# Mutating an antibody against a DUF2188 domain-containing protein

The target was a DUF2188 domain-containing protein from Mycoplasmatota.

Target sequence: MAEKEKVLEVKDKEAKELAAVWHVSQHPDGWKVIRQGGVKAIKTFDTQKEAIEYAKQLAKNNEGRYLIHSQKGKIRAGQSFKDK

Starting antibody Fv, numbered sequentially along each chain: VH: EVQLVQSGAEVKKPGSSVKVSCKASGGSFEDYRFSWVRQAPGQGLEWMGAISILIDEINYAQKFQGRVTITADESTSTAYMELSSLRSEDTAVYYCAREHIFDDDRAYWGQGTLVTVSS VL: NFMLTQPHSVSESPGKTVTISCTRSSGSIEGYVVQWYQQRPGSAPTTVIYEDDDRDSGVPDRFSGSIDSSSNSASLTISGLKTEDEADYYCQSWDSPGYAAIFGGGTKLTVL

This is the structural model for those sequences.
Amino acid sequence: MAEKEKVLEVKDKEAKELAAVWHVSQHPDGWKVIRQGGVKAIKTFDTQKEAIEYAKQLAKNNEGRYLIHSQKGKIRAGQSFKDK
Amino acid sequence: EVQLVQSGAEVKKPGSSVKVSCKASGGSFEDYRFSWVRQAPGQGLEWMGAISILIDEINYAQKFQGRVTITADESTSTAYMELSSLRSEDTAVYYCAREHIFDDDRAYWGQGTLVTVSS
Amino acid sequence: NFMLTQPHSVSESPGKTVTISCTRSSGSIEGYVVQWYQQRPGSAPTTVIYEDDDRDSGVPDRFSGSIDSSSNSASLTISGLKTEDEADYYCQSWDSPGYAAIFGGGTKLTVL
Repeated sequence: MAEKEKVLEVKDKEAKELAAVWHVSQHPDGWKVIRQGGVKAIKTFDTQKEAIEYAKQLAKNNEGRYLIHSQKGKIRAGQSFKDK
Repeated sequence: EVQLVQSGAEVKKPGSSVKVSCKASGGSFEDYRFSWVRQAPGQGLEWMGAISILIDEINYAQKFQGRVTITADESTSTAYMELSSLRSEDTAVYYCAREHIFDDDRAYWGQGTLVTVSS
Repeated sequence: NFMLTQPHSVSESPGKTVTISCTRSSGSIEGYVVQWYQQRPGSAPTTVIYEDDDRDSGVPDRFSGSIDSSSNSASLTISGLKTEDEADYYCQSWDSPGYAAIFGGGTKLTVL
């Protein structure tokens, strides 16, 4: 019952939710993490290392990806936790 | 300054395995992803795979899937690449490289390890 | 499946300018940073340009990088060529999943 309801909630969220991809980029207050397709940063950090660690955890927990952007807005590096 | 120091040259017979080490110094080890890249004589650079140290997550190039094993030892700040079932075509210089992750950084390369596979 | 295509070789006289192209076969060159490496015979590659157009420390300002979106390519330009610039040059970027490095085939620069 609870597991079946959680599966239905996950499917409903996936129909309305963004891809499991997080972006780390510079922010006026330091560094930010934002989900791909989102409009606002999920969280900001004083250091790039903190932002990357946060994005790694999100990507790992959701079997997704994180991408690190240069100060020029281009993808510099990333990691995928999807099976390949 | 960051330095990547690799193990010495090796001569191997076909069918055997080789394990190359890459010791990092002068910077954090666990925060980085390390690539392995090889270069056959007179040829270009060929990416083999990479390991993200902190999370022990590995991505392999499809060509080497099943023959390459990449590992790391955080206590010695050393990454390893093992290539099995060696063939003469595997004769190359093998490089490790620390990937450019942080804004105030860049990629750094080891000195290379020549592996010669001959009968 | 992504390729970075470079000319096999280029040559030019001392004091002149050479441009080495790096064309991406699929995906946008603007999506992923481009780095340039110099490799002298018998040596490991060293960074010349990172972040498309930033010079590594100690690299003369006669080395410059650029991106041309219309041709989906990156370029390394070396002005005021010197004989010590003779080397192999590789561009490098990332595949679309963003997790595998892709290298250009390399360009041998000869300074005549």

All structures and mutation effects described here came from computational predictions, not measurements.

## Round 1: heavy-chain R33I/D103K

Heavy-chain R33 hydrogen-bonded to target Q79, while heavy-chain D103 bonded to target Q48 and Q71 and formed a salt bridge with R76. The double mutant was predicted to bind worse, so the starting design remained the template. The antibody shifted, and neither replacement held a lasting contact. Lysine probably suited the positively charged surroundings of target R76 poorly.

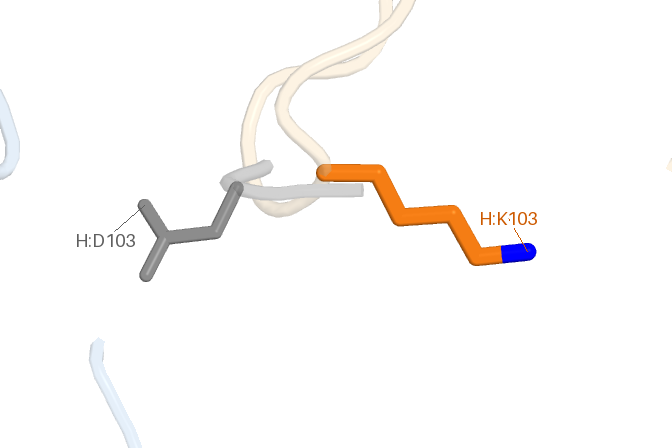
Heavy-chain D103K, with the old binder overlaid on the new pose: old side chain gray, new orange, and target residues (none close enough here) blue. Here and below, any dashes link polar atoms that lie close in one sampled model; some don't hold up in repeat predictions, and the text doesn't count them.

## Round 2: heavy-chain E57A/light-chain Y99F

Heavy-chain E57 rested against target Q79 and F81; light-chain Y99 hydrogen-bonded to target R65 and lay along G78 to S80. The mutations were predicted to strengthen binding and entered the template. In a shifted pose, alanine still touched target Q79, and phenylalanine settled against I75 to G78. Losing its hydroxyl may have let the ring occupy a less polar patch, though either mutation could have contributed.

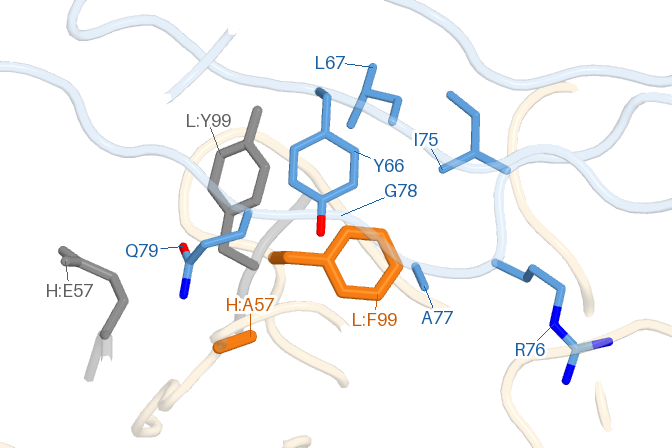
Light-chain Y99F and heavy-chain E57A, with target Y66, L67 and I75 to Q79.

## Round 3: heavy-chain A57S/light-chain D54K

Heavy-chain A57 touched target Q79, and light-chain D54 formed a salt bridge with target K72. This pair was predicted to weaken binding and was dropped. Serine preserved alanine's contact, while lysine only grazed target Q71. Placing another positive charge near target K72 was a plausible cost.

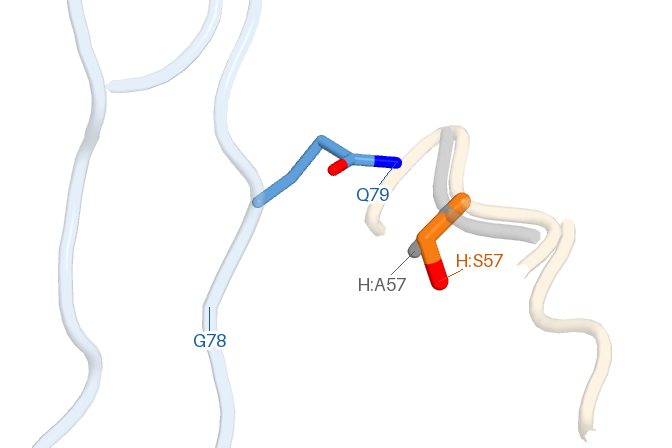
Heavy-chain A57S beside target G78 and Q79.

## Round 4: heavy-chain D56A/I101P

Heavy-chain D56 paired with target K60 and contacted Q79 and F81; heavy-chain I101 made a backbone hydrogen bond to target R76. The variant was predicted to bind far worse and was discarded. Alanine merely brushed target K56 and Q79, while proline retained the backbone bond. Lost aspartate contacts, proline's constraint on the loop, or both could have been responsible.

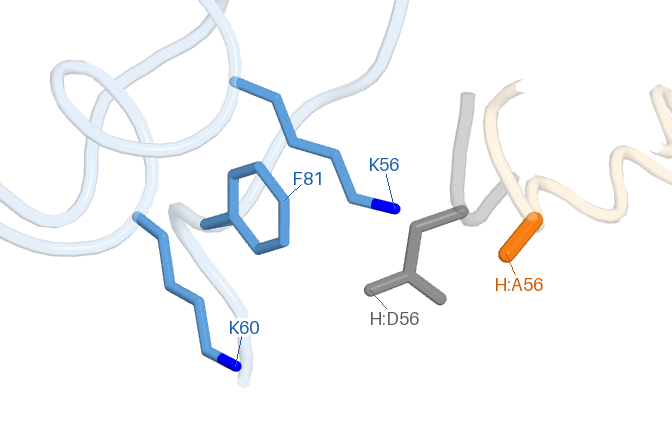
Heavy-chain D56A with target K56, K60 and F81.

## Round 5: heavy-chain I55E/light-chain D54I

Heavy-chain I55 made a backbone hydrogen bond to target Y66, and light-chain D54 paired with target K72. Predicted binding hardly changed, and the template stayed. Glutamate hydrogen-bonded to target Y66 and Q79, whereas isoleucine found no stable partner. The lost salt bridge was apparently either dispensable or offset by the new bonds.

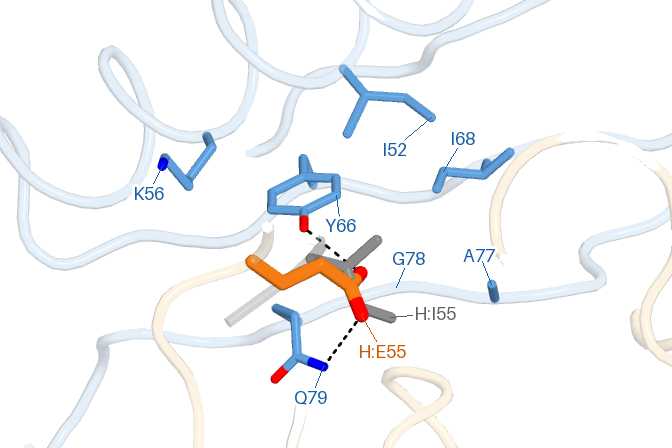
Heavy-chain I55E amid target residues including I52, Y66 and Q79.

## Round 6: heavy-chain D56E/light-chain E30D

Heavy-chain D56 contacted target K60, Q79 and F81, while light-chain E30 skimmed target K74. Binding was predicted to stay about the same, and neither mutation was kept. Glutamate formed salt bridges with target K56 and K60, and the light-chain aspartate remained peripheral. Conserving both charges probably explained the tolerance.

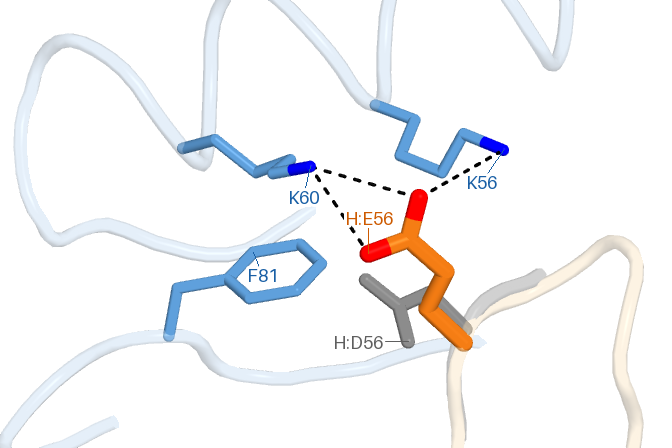
Heavy-chain D56E with target K56, K60 and F81.

## Round 7: heavy-chain H100A/light-chain W94Y

Heavy-chain H100 made a backbone hydrogen bond to target R76, which light-chain W94 only brushed. The mutant was predicted to bind better and became the template. Both replacements scarcely reached target R76, so their own contacts did not explain the gain. Elsewhere, heavy-chain N59 bonded to target Q79 and heavy-chain D103 met target W31, suggesting that smaller side chains let nearby loops settle.

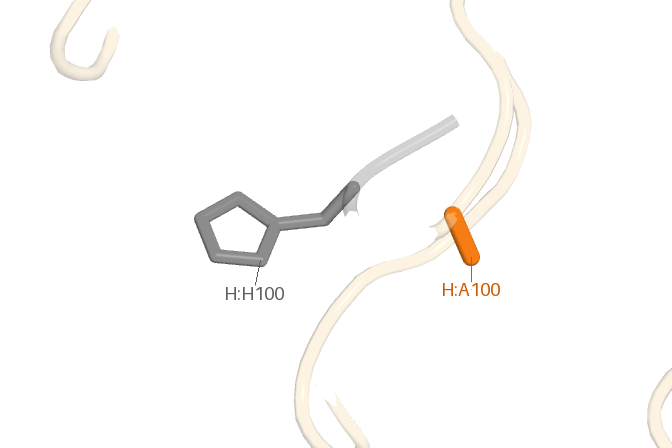
Heavy-chain H100A, with no target residue near enough to draw.

## Round 8: heavy-chain F102E/light-chain E51W

Heavy-chain F102 lay against target Q48, K49 and I52, and light-chain E51 formed a salt bridge with target R76. These mutations were predicted to weaken binding greatly and were rejected. The antibody could no longer be placed reliably, leaving its new contacts unknown. Charging a hydrophobic contact and replacing a paired acid with a bulky ring could each have hurt.

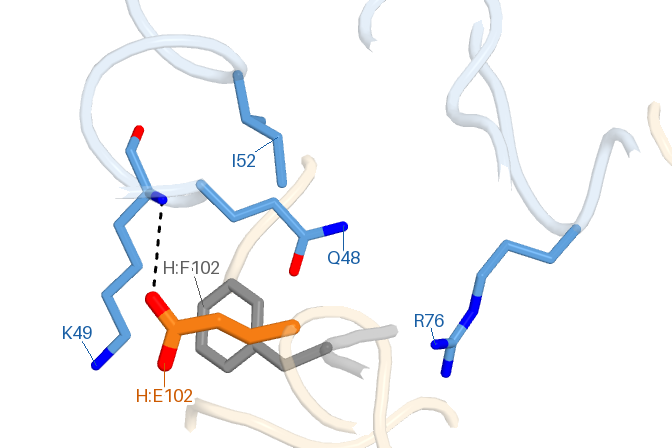
Heavy-chain F102E with target Q48, K49, I52 and R76.

## Round 9: heavy-chain I55F/light-chain F99Y

Heavy-chain I55 had its backbone bond to target Y66, and light-chain F99 covered target L67 and I75 to G78. The pair was predicted to bind far worse, leaving the template in place. The new phenylalanine contacted target I52, Y66, I68 and A77, but tyrosine touched only Q79. The restored hydroxyl may have displaced the light-chain ring, although heavy-chain crowding was also possible.

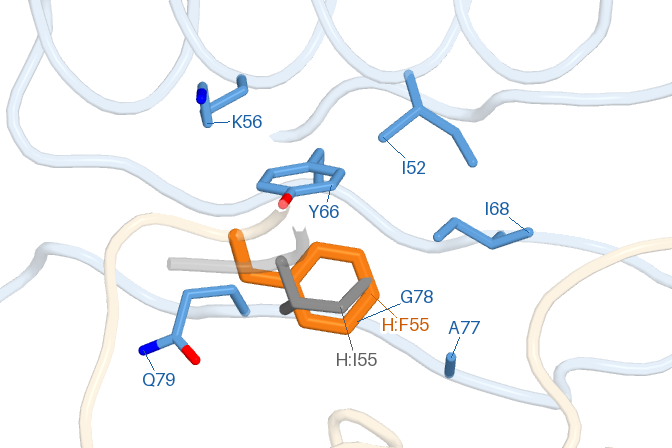
Heavy-chain I55F amid target residues including I52, Y66, I68 and A77.

## Round 10: heavy-chain I101A/light-chain Y32F

Heavy-chain I101 had a backbone bond to target R76; light-chain Y32 had one to target K74 and leaned on I75. Predicted binding weakened sharply, and both mutations were dropped. Alanine kept its bond and phenylalanine still met target I75, but heavy-chain D56 lost target K60. Isoleucine's side chain may have supported the surrounding loops.

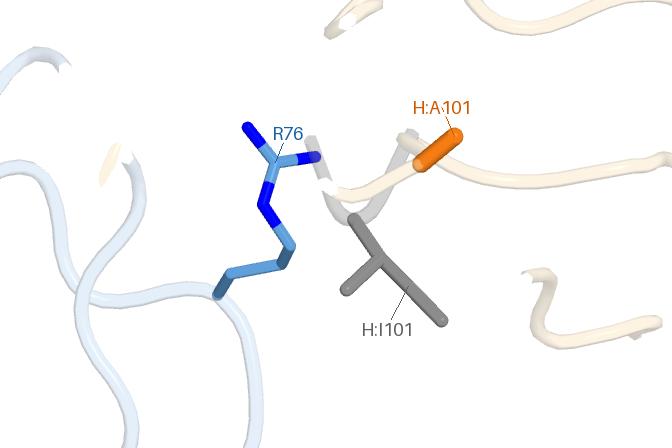
Heavy-chain I101A near target R76, with the old binder overlaid on the new pose.

## Round 11: heavy-chain D31A/L54N

Heavy-chain D31 formed a salt bridge with target K49, and heavy-chain L54 sat against target K49, I52 and E53. The variant was predicted to bind about as well as the template, which was retained. Alanine made a backbone bond to target K56, and asparagine hydrogen-bonded to E53 and K56. Polar contacts with this charged helix apparently compensated for those lost.

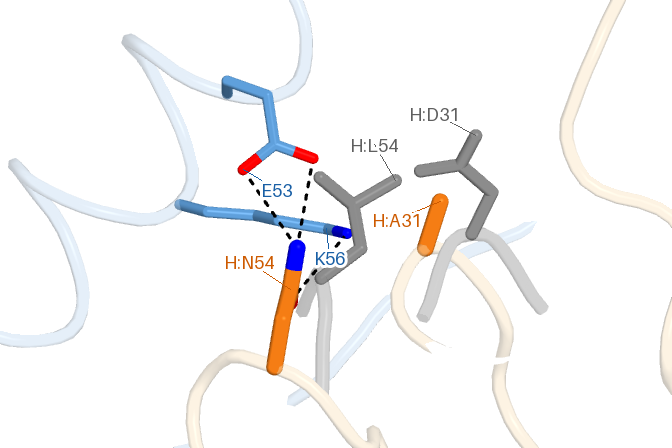
Heavy-chain D31A/L54N near target E53 and K56, with the old binder overlaid on the new pose.

## Round 12: light-chain Y32F/P97R

Light-chain Y32 contacted target K74 and I75, and light-chain P97 rested on target S80. Little change in binding was predicted, so the template stood. Phenylalanine preserved tyrosine's contacts, while arginine only skimmed the target around R65 and Q79. The hydroxyl therefore seemed dispensable, making heavy-chain I101A the likelier cause of the loss in round 10.

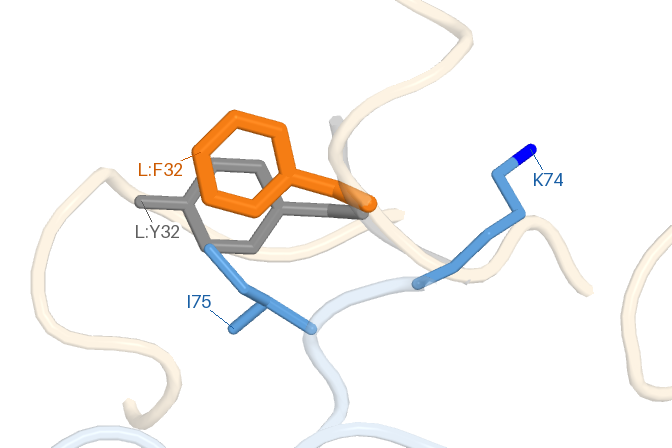
Light-chain Y32F beside target K74 and I75.

## Round 13: heavy-chain E30Q/light-chain G31Y

Heavy-chain E30 grazed target K49, and light-chain G31 bonded backbone to backbone with target I75. The mutations were predicted to leave binding much the same and were not adopted. Glutamine had no persistent contact, while tyrosine kept the bond. A contact between backbones probably depended little on the side chain.

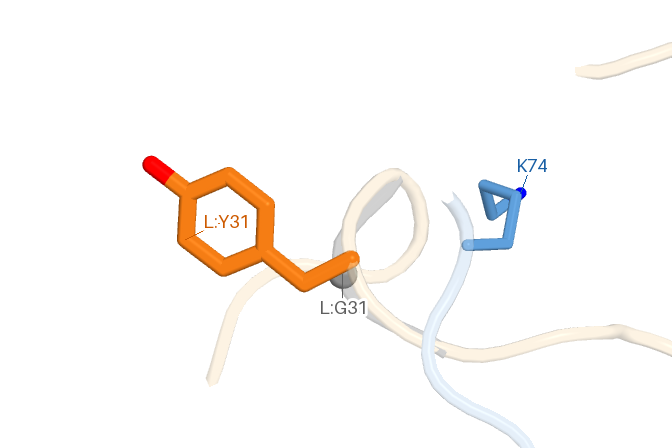
Light-chain G31Y beside target K74.

## Round 14: heavy-chain D103S/light-chain E30Q

Heavy-chain D103 contacted target W31, Q48 and Q71 and paired with R76; light-chain E30 brushed target K74. This variant was predicted to bind worse and was set aside. Serine touched target Q71 and made a backbone bond to R76, while glutamine gained one to K74. These probably could not replace aspartate's salt bridge and hydrogen bonds, consistent with round 1.

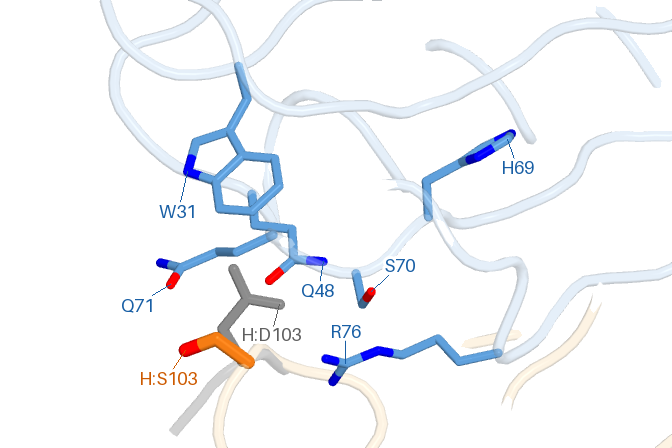
Heavy-chain D103S amid target residues including W31, Q48, Q71 and R76.

## Round 15: heavy-chain D56Q/light-chain F99L

Heavy-chain D56 paired with target K60 and touched F81, while light-chain F99 covered target L67 and I75 to G78. The changes were predicted to weaken binding and were not kept. Glutamine traded the salt bridge for a hydrogen bond, and leucine made no consistent contact. Losing the flat ring likely mattered, though the missing charge may have contributed.

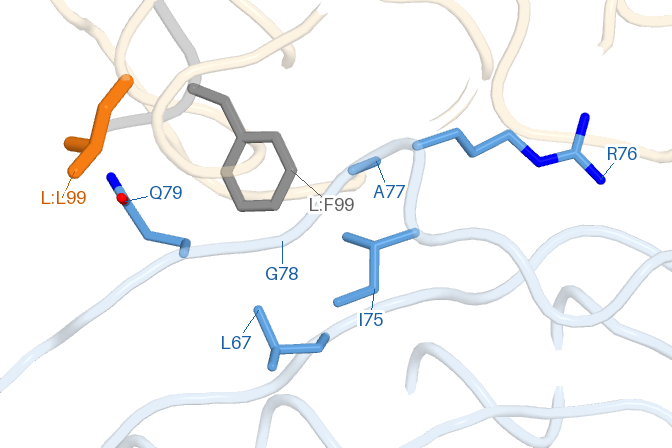
Light-chain F99L with target L67 and I75 to Q79.

## Round 16: heavy-chain D31W/light-chain F99S

Heavy-chain D31 paired with target K49, and light-chain F99 lay across the target strands bearing L67 and I75. Predicted to bind far worse, the mutant was discarded. Tryptophan hardly reached target K49, and serine only grazed G78. Because round 11 had tolerated losing heavy-chain D31, the missing phenylalanine was the likelier cause, although tryptophan's bulk could not be excluded.

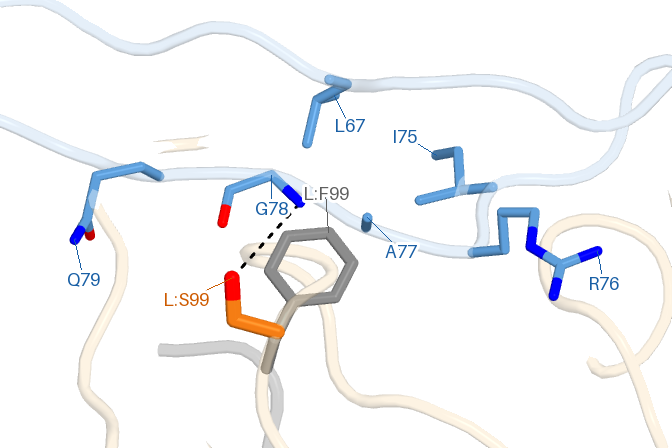
Light-chain F99S with target L67 and I75 to Q79.

## Round 17: heavy-chain I55T/light-chain Y94R

Heavy-chain I55 had its backbone bond to target Y66, and light-chain Y94 lightly touched target R76. The combination was predicted to weaken binding severely and was rejected. Threonine met target K56 and F81, while heavy-chain L54 lost target K49 and I52. The new arginine stayed near target R76, so charge repulsion may have compounded the rearrangement.

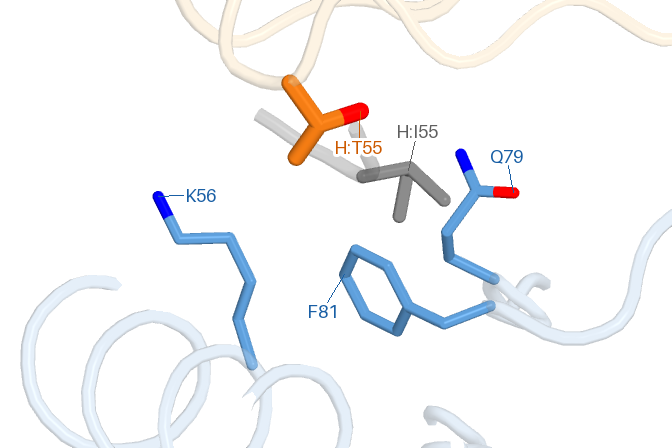
Heavy-chain I55T near target K56, Q79 and F81, with the old binder overlaid on the new pose.

## The final design

The best design, from round 7, carried heavy-chain E57A/H100A and light-chain W94Y/Y99F. It was predicted to bind far better than the start, with a confidently modelled interface.

Final sequence: VH: EVQLVQSGAEVKKPGSSVKVSCKASGGSFEDYRFSWVRQAPGQGLEWMGAISILIDAINYAQKFQGRVTITADESTSTAYMELSSLRSEDTAVYYCAREAIFDDDRAYWGQGTLVTVSS VL: NFMLTQPHSVSESPGKTVTISCTRSSGSIEGYVVQWYQQRPGSAPTTVIYEDDDRDSGVPDRFSGSIDSSSNSASLTISGLKTEDEADYYCQSYDSPGFAAIFGGGTKLTVL

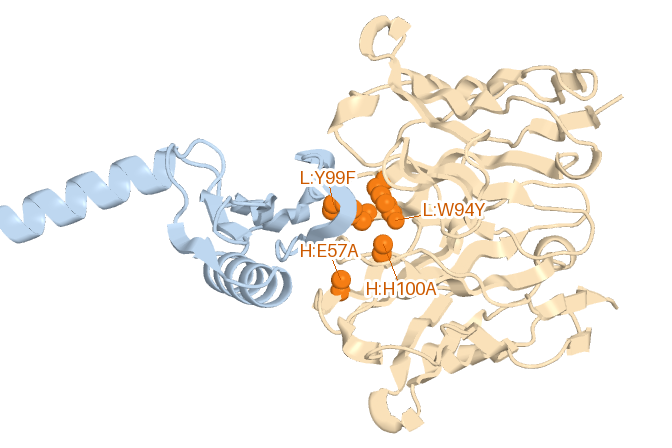
The final complex, with the target pale blue, the binder pale orange and mutated side chains as orange spheres.

## What the predictions favor

The modelled interface centered on the target strand from K74 to Q79, whose backbone paired with light-chain G31 and V33. Around it, the predictions favor acids facing basic residues: heavy-chain D103 and light-chain E51 toward target R76 and, less certainly, aspartate or glutamate at heavy-chain 56 toward target K60.

They also favor phenylalanine at light-chain 99 against the target strands and at heavy-chain 102 against the helix, with isoleucine at heavy-chain 101. Alanines at heavy-chain 57 and 100 and tyrosine at light-chain 94 accompanied the gains. Because mutations came in pairs, each assignment is an inference.

The predictions argue against adding positive charge near target K72 or R76, replacing either phenylalanine, or putting alanine or proline at heavy-chain 101.